Mutational analysis of a minibinder against Curtobacterium TraE

The target was TraE, a type IV conjugative transfer system protein from Curtobacterium.

Target sequence, possibly a single domain: MTDTTNTTATATATAPVPAYGPLQFNVTPAPLDPTFDALRELTRAQDRAREAEAVTARLMAEVERLRSEQIIDGADPRLERFWERAGRIADYADYCSEYDRMAEELNGPGRTREFEVSYDVTLTVPVTVTVSARDEDAADDVARDEIDEDTIVEAIRDSYTGDHTATYTGAARA

Starting binder sequence: RLRRLRRLARRSGGNPFLERALDVMEDILEKSIEKGPGDPEARIKTFEKIFEVVVEELEALDDA

Computed backbone of the complex, before any changes:
Amino acid sequence: MTDTTNTTATATATAPVPAYGPLQFNVTPAPLDPTFDALRELTRAQDRAREAEAVTARLMAEVERLRSEQIIDGADPRLERFWERAGRIADYADYCSEYDRMAEELNGPGRTREFEVSYDVTLTVPVTVTVSARDEDAADDVARDEIDEDTIVEAIRDSYTGDHTATYTGAARA
Amino acid sequence: RLRRLRRLARRSGGNPFLERALDVMEDILEKSIEKGPGDPEARIKTFEKIFEVVVEELEALDDA
Repeated sequence: MTDTTNTTATATATAPVPAYGPLQFNVTPAPLDPTFDALRELTRAQDRAREAEAVTARLMAEVERLRSEQIIDGADPRLERFWERAGRIADYADYCSEYDRMAEELNGPGRTREFEVSYDVTLTVPVTVTVSARDEDAADDVARDEIDEDTIVEAIRDSYTGDHTATYTGAARA
Repeated sequence: RLRRLRRLARRSGGNPFLERALDVMEDILEKSIEKGPGDPEARIKTFEKIFEVVVEELEALDDA
């Protein structure tokens, strides 16, 4: 960025240039007519000033574009390497909660990672077991012994309604 | 130590992301020390490592 004198061509000759138009039918003889030469020089200077203003405006816009390319937000894709490196440091130091919060507050990309999420699942299924016994109390005792893994699995297939309670026990990165 | 990191951030020309990142990370560190598991000194050291990565990556981009 070498042209920083942004006011060099700010003269009022920007848009309304009364002498700008076509030569205004100036068929004036060139010799001995300094007035026409002065007007021609004025027109050329005005054209150069407008051109310089246009170049300056483009350079100033380019400077603003480059400054706006500064990283001001965590979602900037140029930070991808940072988020990867910081994530590894956080993982090593067991700092994952703080990392996730930092990413959220800085509007960083949410990194999709695979997790193994663990639950203790409790469900209730009805089981009916037919047994032979002398009375109801004895039948209950015998039937309880008949409930095994195979019986429970079959009951889940046949009678489970979908109701369950899942108690979170942890998550680990896969 | 945090004063040193803030001086580094200011020396980098006041990058807005660095200043915002430092503010956010200080707040998270303070809460992590109060409620987090582990040795507070270890958590401060981890914070410093992450912040140094921020500075390194932003300086590399500015040199591009």

All structures and binding effects described here were predicted by computation rather than measured experimentally.

In step 1, the binder mutations p.Phe17Leu and p.Leu29Asp, both in helix 2, were predicted to diminish binding. Binder Phe17 had nestled against the target's Ile71–Gly74 loop segment, Leu79 and Leu106, whereas binder Leu29 only grazed target Tyr95. The variant could not be placed reliably. A smaller side chain at 17 or a charge at 29 may have been responsible, and the starting design remained the baseline.

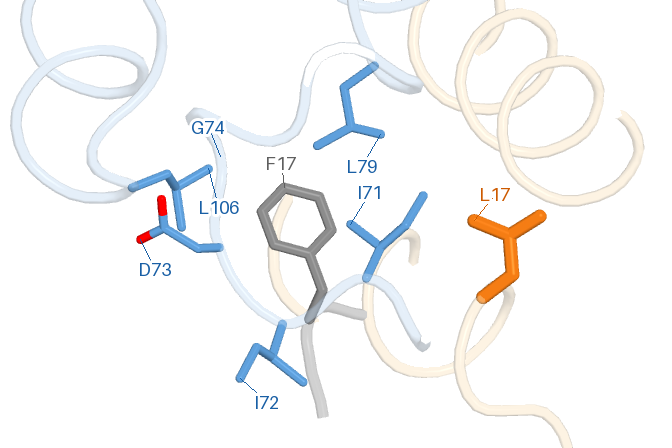
The p.Phe17Leu variant overlaid on the earlier pose, with the old side chain gray, the new one orange, and target Ile71–Gly74, Leu79 and Leu106 blue. Throughout, dashed lines are the polar contacts of just the one model drawn; the text follows the consensus of the predictions, so the two can differ.

Step 2, p.Phe47Val in helix 3, gave a predicted gain and became the baseline. Valine rested against target Tyr95, which phenylalanine had hardly reached, and binder Val24 and Ile50 picked up target Met102 and Phe82, respectively. Removing the bulky ring may have let both helices settle closer.

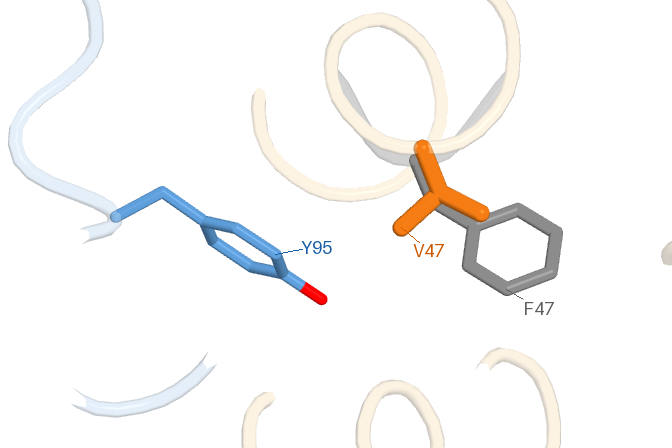
Binder p.Phe47Val beside target Tyr95.

Step 3 combined p.Arg43Phe, p.Val53Gln and p.Glu57Gln in helix 3, for a large predicted loss. Binder Arg43 had formed a hydrogen bond to the target's Asp94 backbone and a salt bridge to its Glu98. Binder Val53 had covered target Phe82 and Arg85, and binder Glu57 had paired with target Arg81 and Arg85. Lost charges and lost nonpolar packing were both plausible causes.

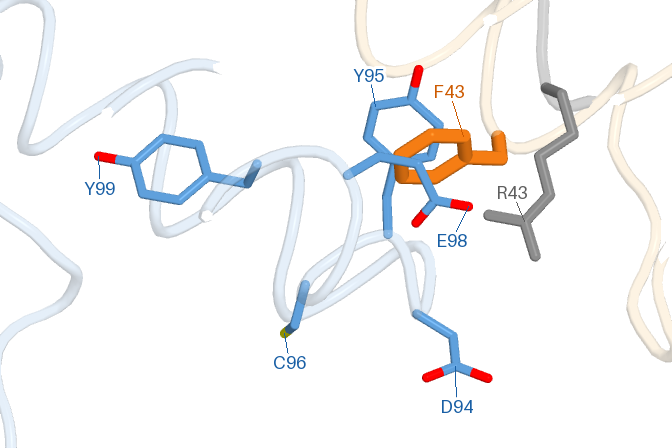
Binder p.Arg43Phe overlaid on the earlier pose, near target Asp94, Tyr95 and Glu98.

In step 4, p.Arg20Leu and p.Ile28Arg were predicted to diminish binding. On helix 2, binder Arg20 had hydrogen-bonded to the backbone of target Glu105, which a leucine side chain cannot do. Binder Ile28 had lain against target Glu98, Arg101 and Met102, where a long, charged arginine may have fitted poorly.

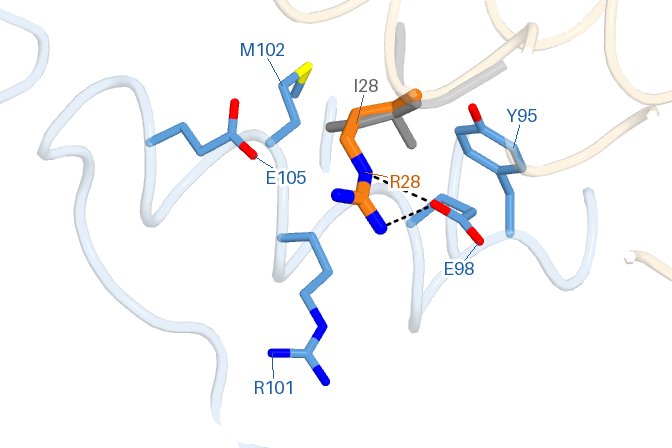
Binder p.Ile28Arg with target Glu98, Arg101 and Met102.

Step 5 tested p.Glu57Met alone, and the predicted loss was large. Methionine could in principle preserve packing against target Phe82, but not the salt bridges to target Arg81 and Arg85. As in step 3, this suggested that the two arginines needed an acidic partner.

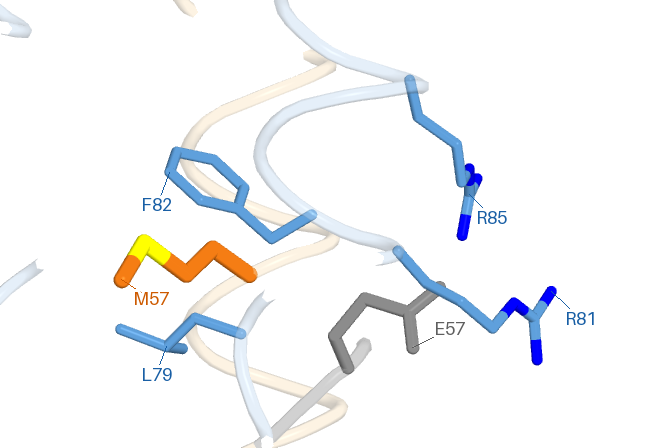
Binder p.Glu57Met overlaid on the earlier pose, near target Arg81, Phe82 and Arg85.

Step 6, p.Leu29Val, was predicted to diminish binding sharply. The leucine's marginal contact with target Tyr95 did not explain this. Valine's lower helix propensity or poorer packing within the binder may have mattered.

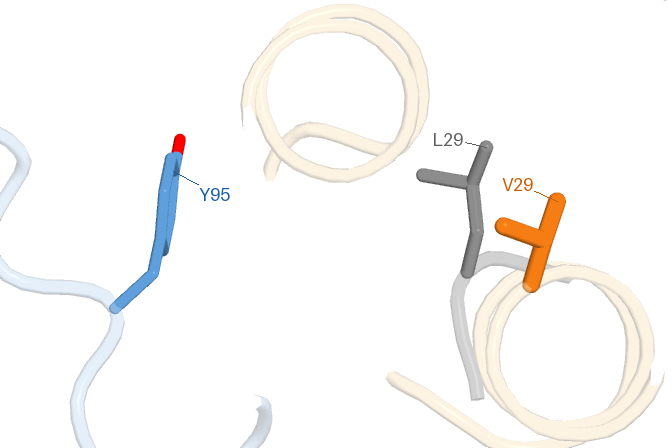
Binder p.Leu29Val beside target Tyr95.

Pairing p.Arg43Leu with p.Ile50Met in step 7 brought a large predicted loss. The arginine's polar links to target Asp94 and Glu98 were removed, and a longer, more flexible chain replaced binder Ile50 among target Phe82, Ile89, Tyr95 and Met102. No dependable bound structure emerged, and the two effects could not be separated.

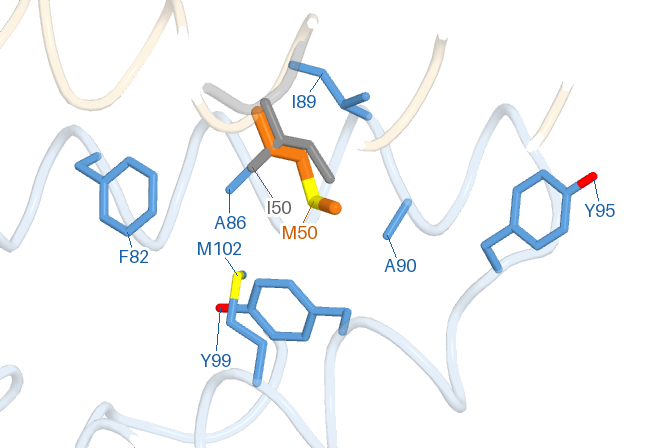
Binder p.Ile50Met among target Phe82, Ile89, Tyr95 and Met102.

Step 8 introduced p.Phe17Asp and p.Leu61Ile, which were predicted to diminish binding greatly. Binder Leu61, at the end of helix 3 against target Arg78, changed only in branching. The likelier cause was a small, charged aspartate replacing the ring that had covered target Ile71, Leu79 and Leu106.

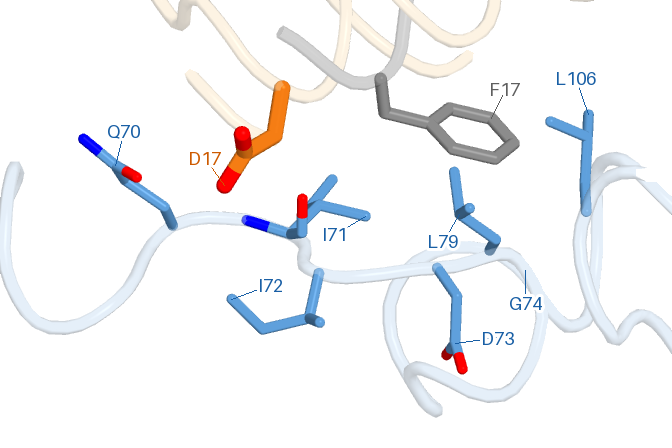
Binder p.Phe17Asp with target Gln70–Gly74, Leu79 and Leu106.

In step 9, p.Ile28Val and p.Arg43Leu produced a large predicted loss, leaving the step 2 design as the baseline. Both original residues had contacted target Glu98, so shortening one while neutralizing the other may have loosened that region in this background.

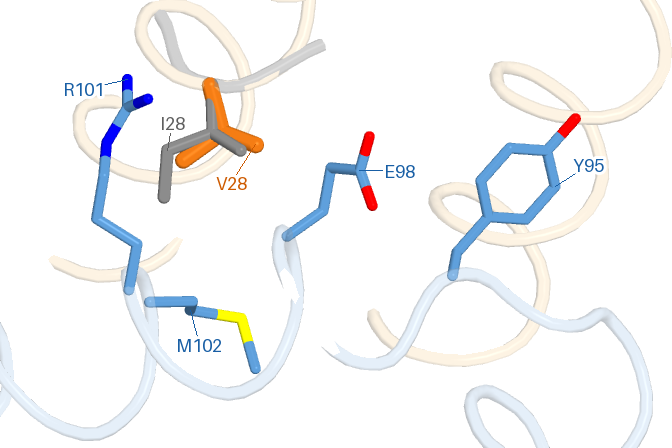
Binder p.Ile28Val near target Tyr95, Glu98, Arg101 and Met102.

Step 10 joined p.Asp27Arg, p.Val47Phe and p.Leu61Ile, which were predicted to boost binding and were all carried forward. Binder Asp27 in helix 2 had lacked a steady partner, whereas arginine formed a salt bridge with target Glu105. Binder Ile61 kept the contact with target Arg78 and added Ile71. The reversion at 47 again left only a glancing contact with target Tyr95, and binder Val24 lost target Met102. The new charge pair plausibly helped, although no variant isolated it.

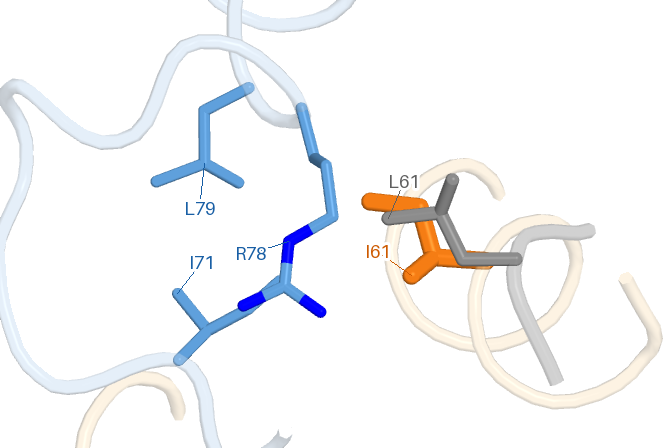
Binder p.Leu61Ile with target Ile71, Arg78 and Leu79.

For step 11, p.Asp39Glu with p.Ile50Met, the predicted loss was large. Binder Asp39 lay in a loop without a stable target contact, while binder Ile50 faced the nonpolar surface around target Phe82 and Ile89. Either altered packing there or a disturbed binder loop could have contributed.

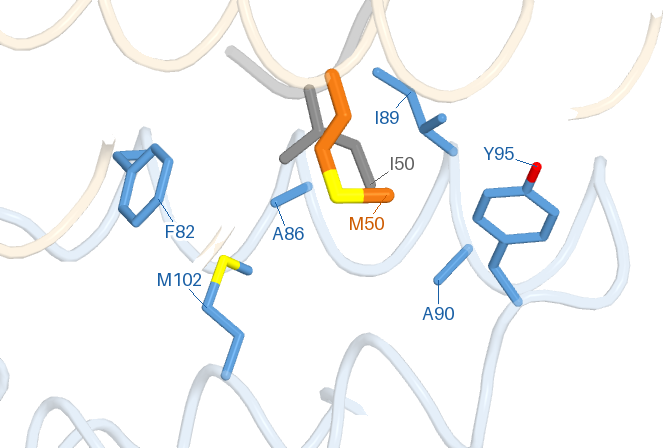
Binder p.Ile50Met facing target Phe82, Ala86, Ile89 and Met102.

In step 12, p.Ser32Pro and p.Ile50Phe were predicted to diminish binding severely. Proline removed the hydroxyl of binder Ser32, which had hydrogen-bonded to target Glu98, and may have distorted helix 2. A rigid ring at 50 may also have crowded target Phe82 and Tyr95.

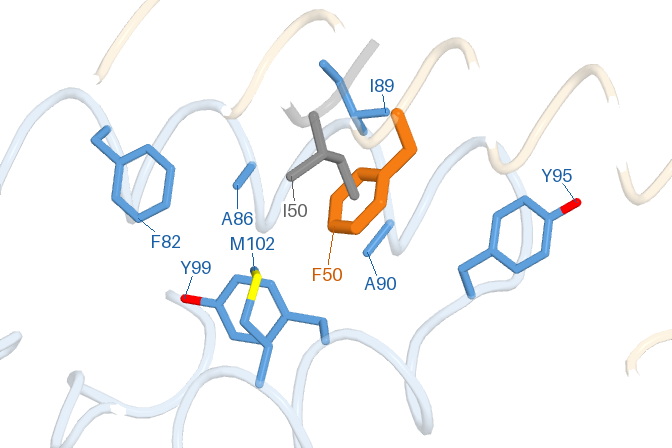
Binder p.Ile50Phe among target Phe82, Ile89, Tyr95 and Met102.

Step 13 combined p.Phe17Asp and p.Ile28Val, with a large predicted loss. Valine shortened the side chain facing target Arg101 and Met102, but the parallel with step 8 pointed more toward the cost of putting aspartate against target Ile71, Leu79 and Leu106.

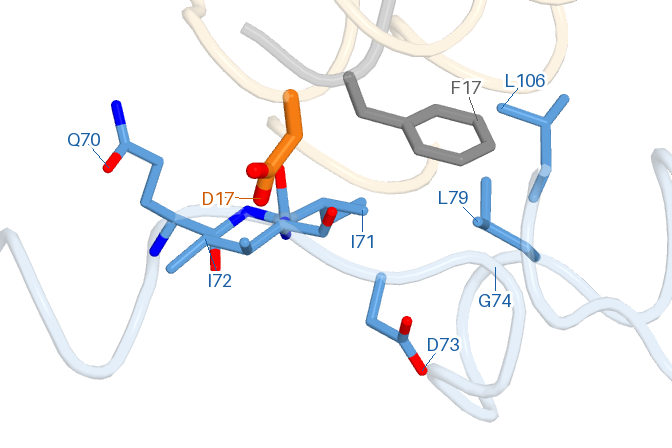
Binder p.Phe17Asp overlaid on the earlier pose, near target Ile71, Leu79 and Leu106.

Step 14, p.Ser12Arg with p.Arg43Leu, yielded a predicted gain and a new baseline. Binder position 12, in helix 1, had no steady target contact before or after. Binder Leu43 gave up the arginine's polar links but packed against target Tyr95 and Glu98 and made a backbone hydrogen bond to that tyrosine. Binder Pro16, Val24 and Ala42 gained target Ile72, Met102 and Tyr95, respectively, while binder Ser32 lost target Glu98 and binder Ile50 lost target Tyr95. Given steps 7 and 9, the value of leucine at 43 apparently depended on the surrounding sequence.

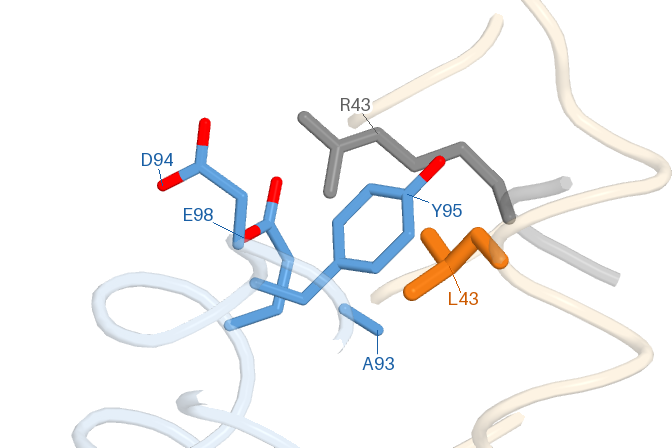
Binder p.Arg43Leu with target Ala93, Asp94, Tyr95 and Glu98.

In step 15, p.Leu43Phe and p.Val53Met were predicted to diminish binding greatly. Both enlarged side chains already in contact, the first with target Tyr95 and Glu98 and the second with target Phe82 and Arg85. Crowding was possible, but the modelled complex was too uncertain to show it.

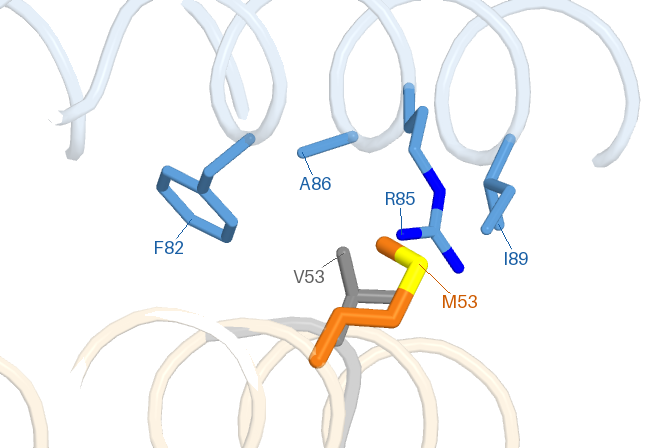
Binder p.Val53Met near target Phe82, Arg85, Ala86 and Ile89.

Step 16 introduced p.Ala21Ile and p.Val54Leu, which were predicted to boost binding and entered the baseline. In helix 2, alanine had touched only target Leu106, whereas isoleucine also reached target Met102. In helix 3, leucine retained the contact with target Phe82. Binder Arg20 also gained a salt bridge to target Asp73. Together, the larger aliphatic side chains probably filled spare room over this nonpolar surface.

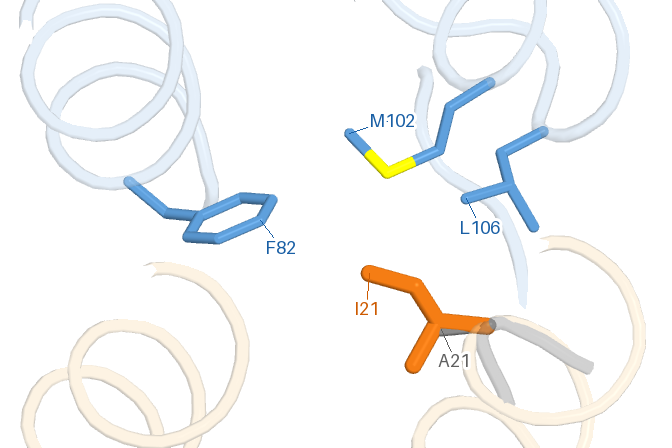
Binder p.Ala21Ile with target Phe82, Met102 and Leu106.

In step 17, p.Asn15Asp and p.Ile28Val left predicted binding essentially unchanged, and the baseline stood. Binder loop residue 15 still only brushed target Ile71, which binder Leu58 no longer contacted. Valine at 28 kept the contacts with target Glu98, Arg101 and Met102, suggesting that the shorter side chain sufficed in this background.

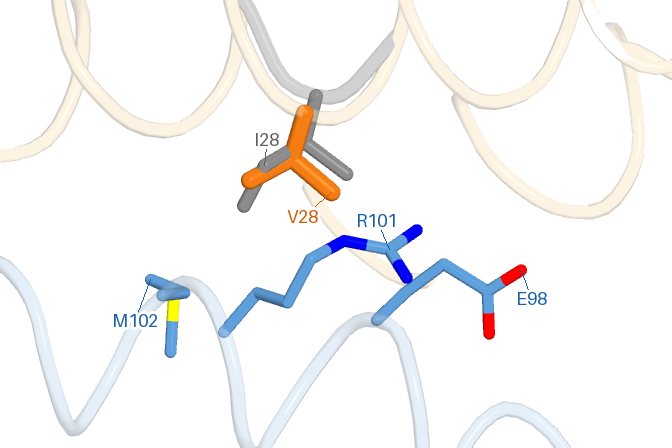
Binder p.Ile28Val against target Glu98, Arg101 and Met102.

Step 18 combined p.Lys35Arg, p.Gly36Lys and p.Ile50Met, with no appreciable predicted change, and was not retained. Binder positions 35 and 36, where helix 2 became a loop, had no lasting target contacts. Methionine kept target Ala86 and Ile89 and traded Phe82 for Ala90 and Met102, while binder Leu58 lost target Ile71. Set against steps 7 and 11, tolerance of methionine seemed to depend on context.

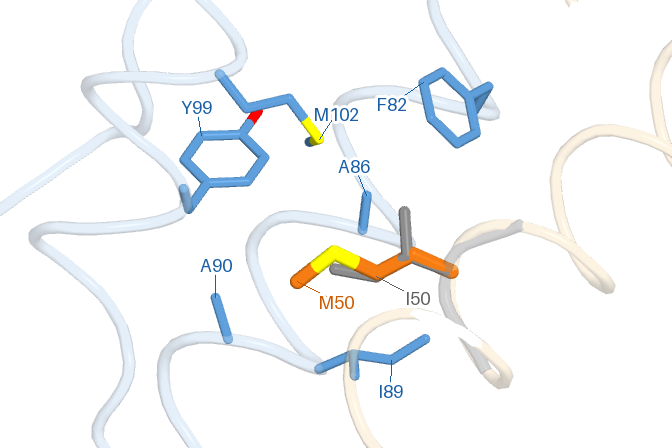
Binder p.Ile50Met among target Phe82, Ala86, Ile89, Ala90 and Met102.

The best design came from step 16 and showed a large predicted gain over the start, with a confidently modelled interface. It carried p.Ser12Arg, p.Ala21Ile, p.Asp27Arg, p.Arg43Leu, p.Val54Leu and p.Leu61Ile.

Final binder sequence: RLRRLRRLARRRGGNPFLERILDVMERILEKSIEKGPGDPEALIKTFEKIFEVLVEELEAIDDA

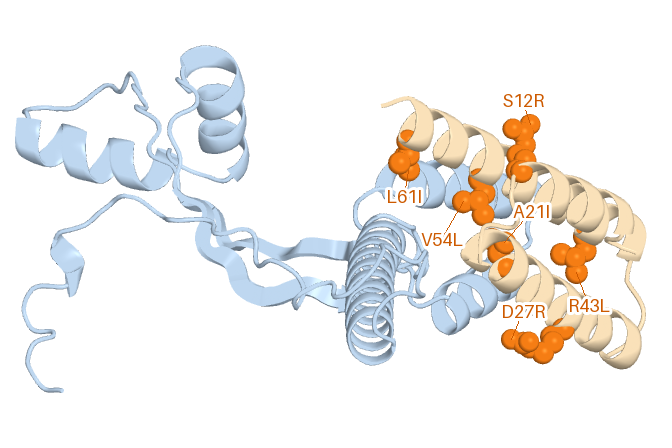
The final complex, with the target pale blue, the binder pale orange and side chains that differ from the start as orange spheres.

Overall, the predictions favored a nonpolar face on binder helices 2 and 3. It placed aromatic Phe17 against the target's Ile71–Gly74 loop, and aliphatic residues at binder positions 21, 24, 28, 50 and 54 across target Phe82, Ile89, Met102 and Leu106. Complementary charges bordered this face, with binder Glu57 opposite target Arg81 and Arg85, binder Arg27 opposite target Glu105, and binder Arg20 opposite target Asp73. Leucine was preferred at binder position 29 and, in a suitable background, at 43 beside target Tyr95.

Single mutations argued against neutralizing binder Glu57 or shortening Leu29. On evidence from combinations only, the predictions also disfavored smaller or acidic residues at binder position 17, leucine at 20, arginine at 28, proline at 32, phenylalanine at 43 or 50, and longer side chains at 53.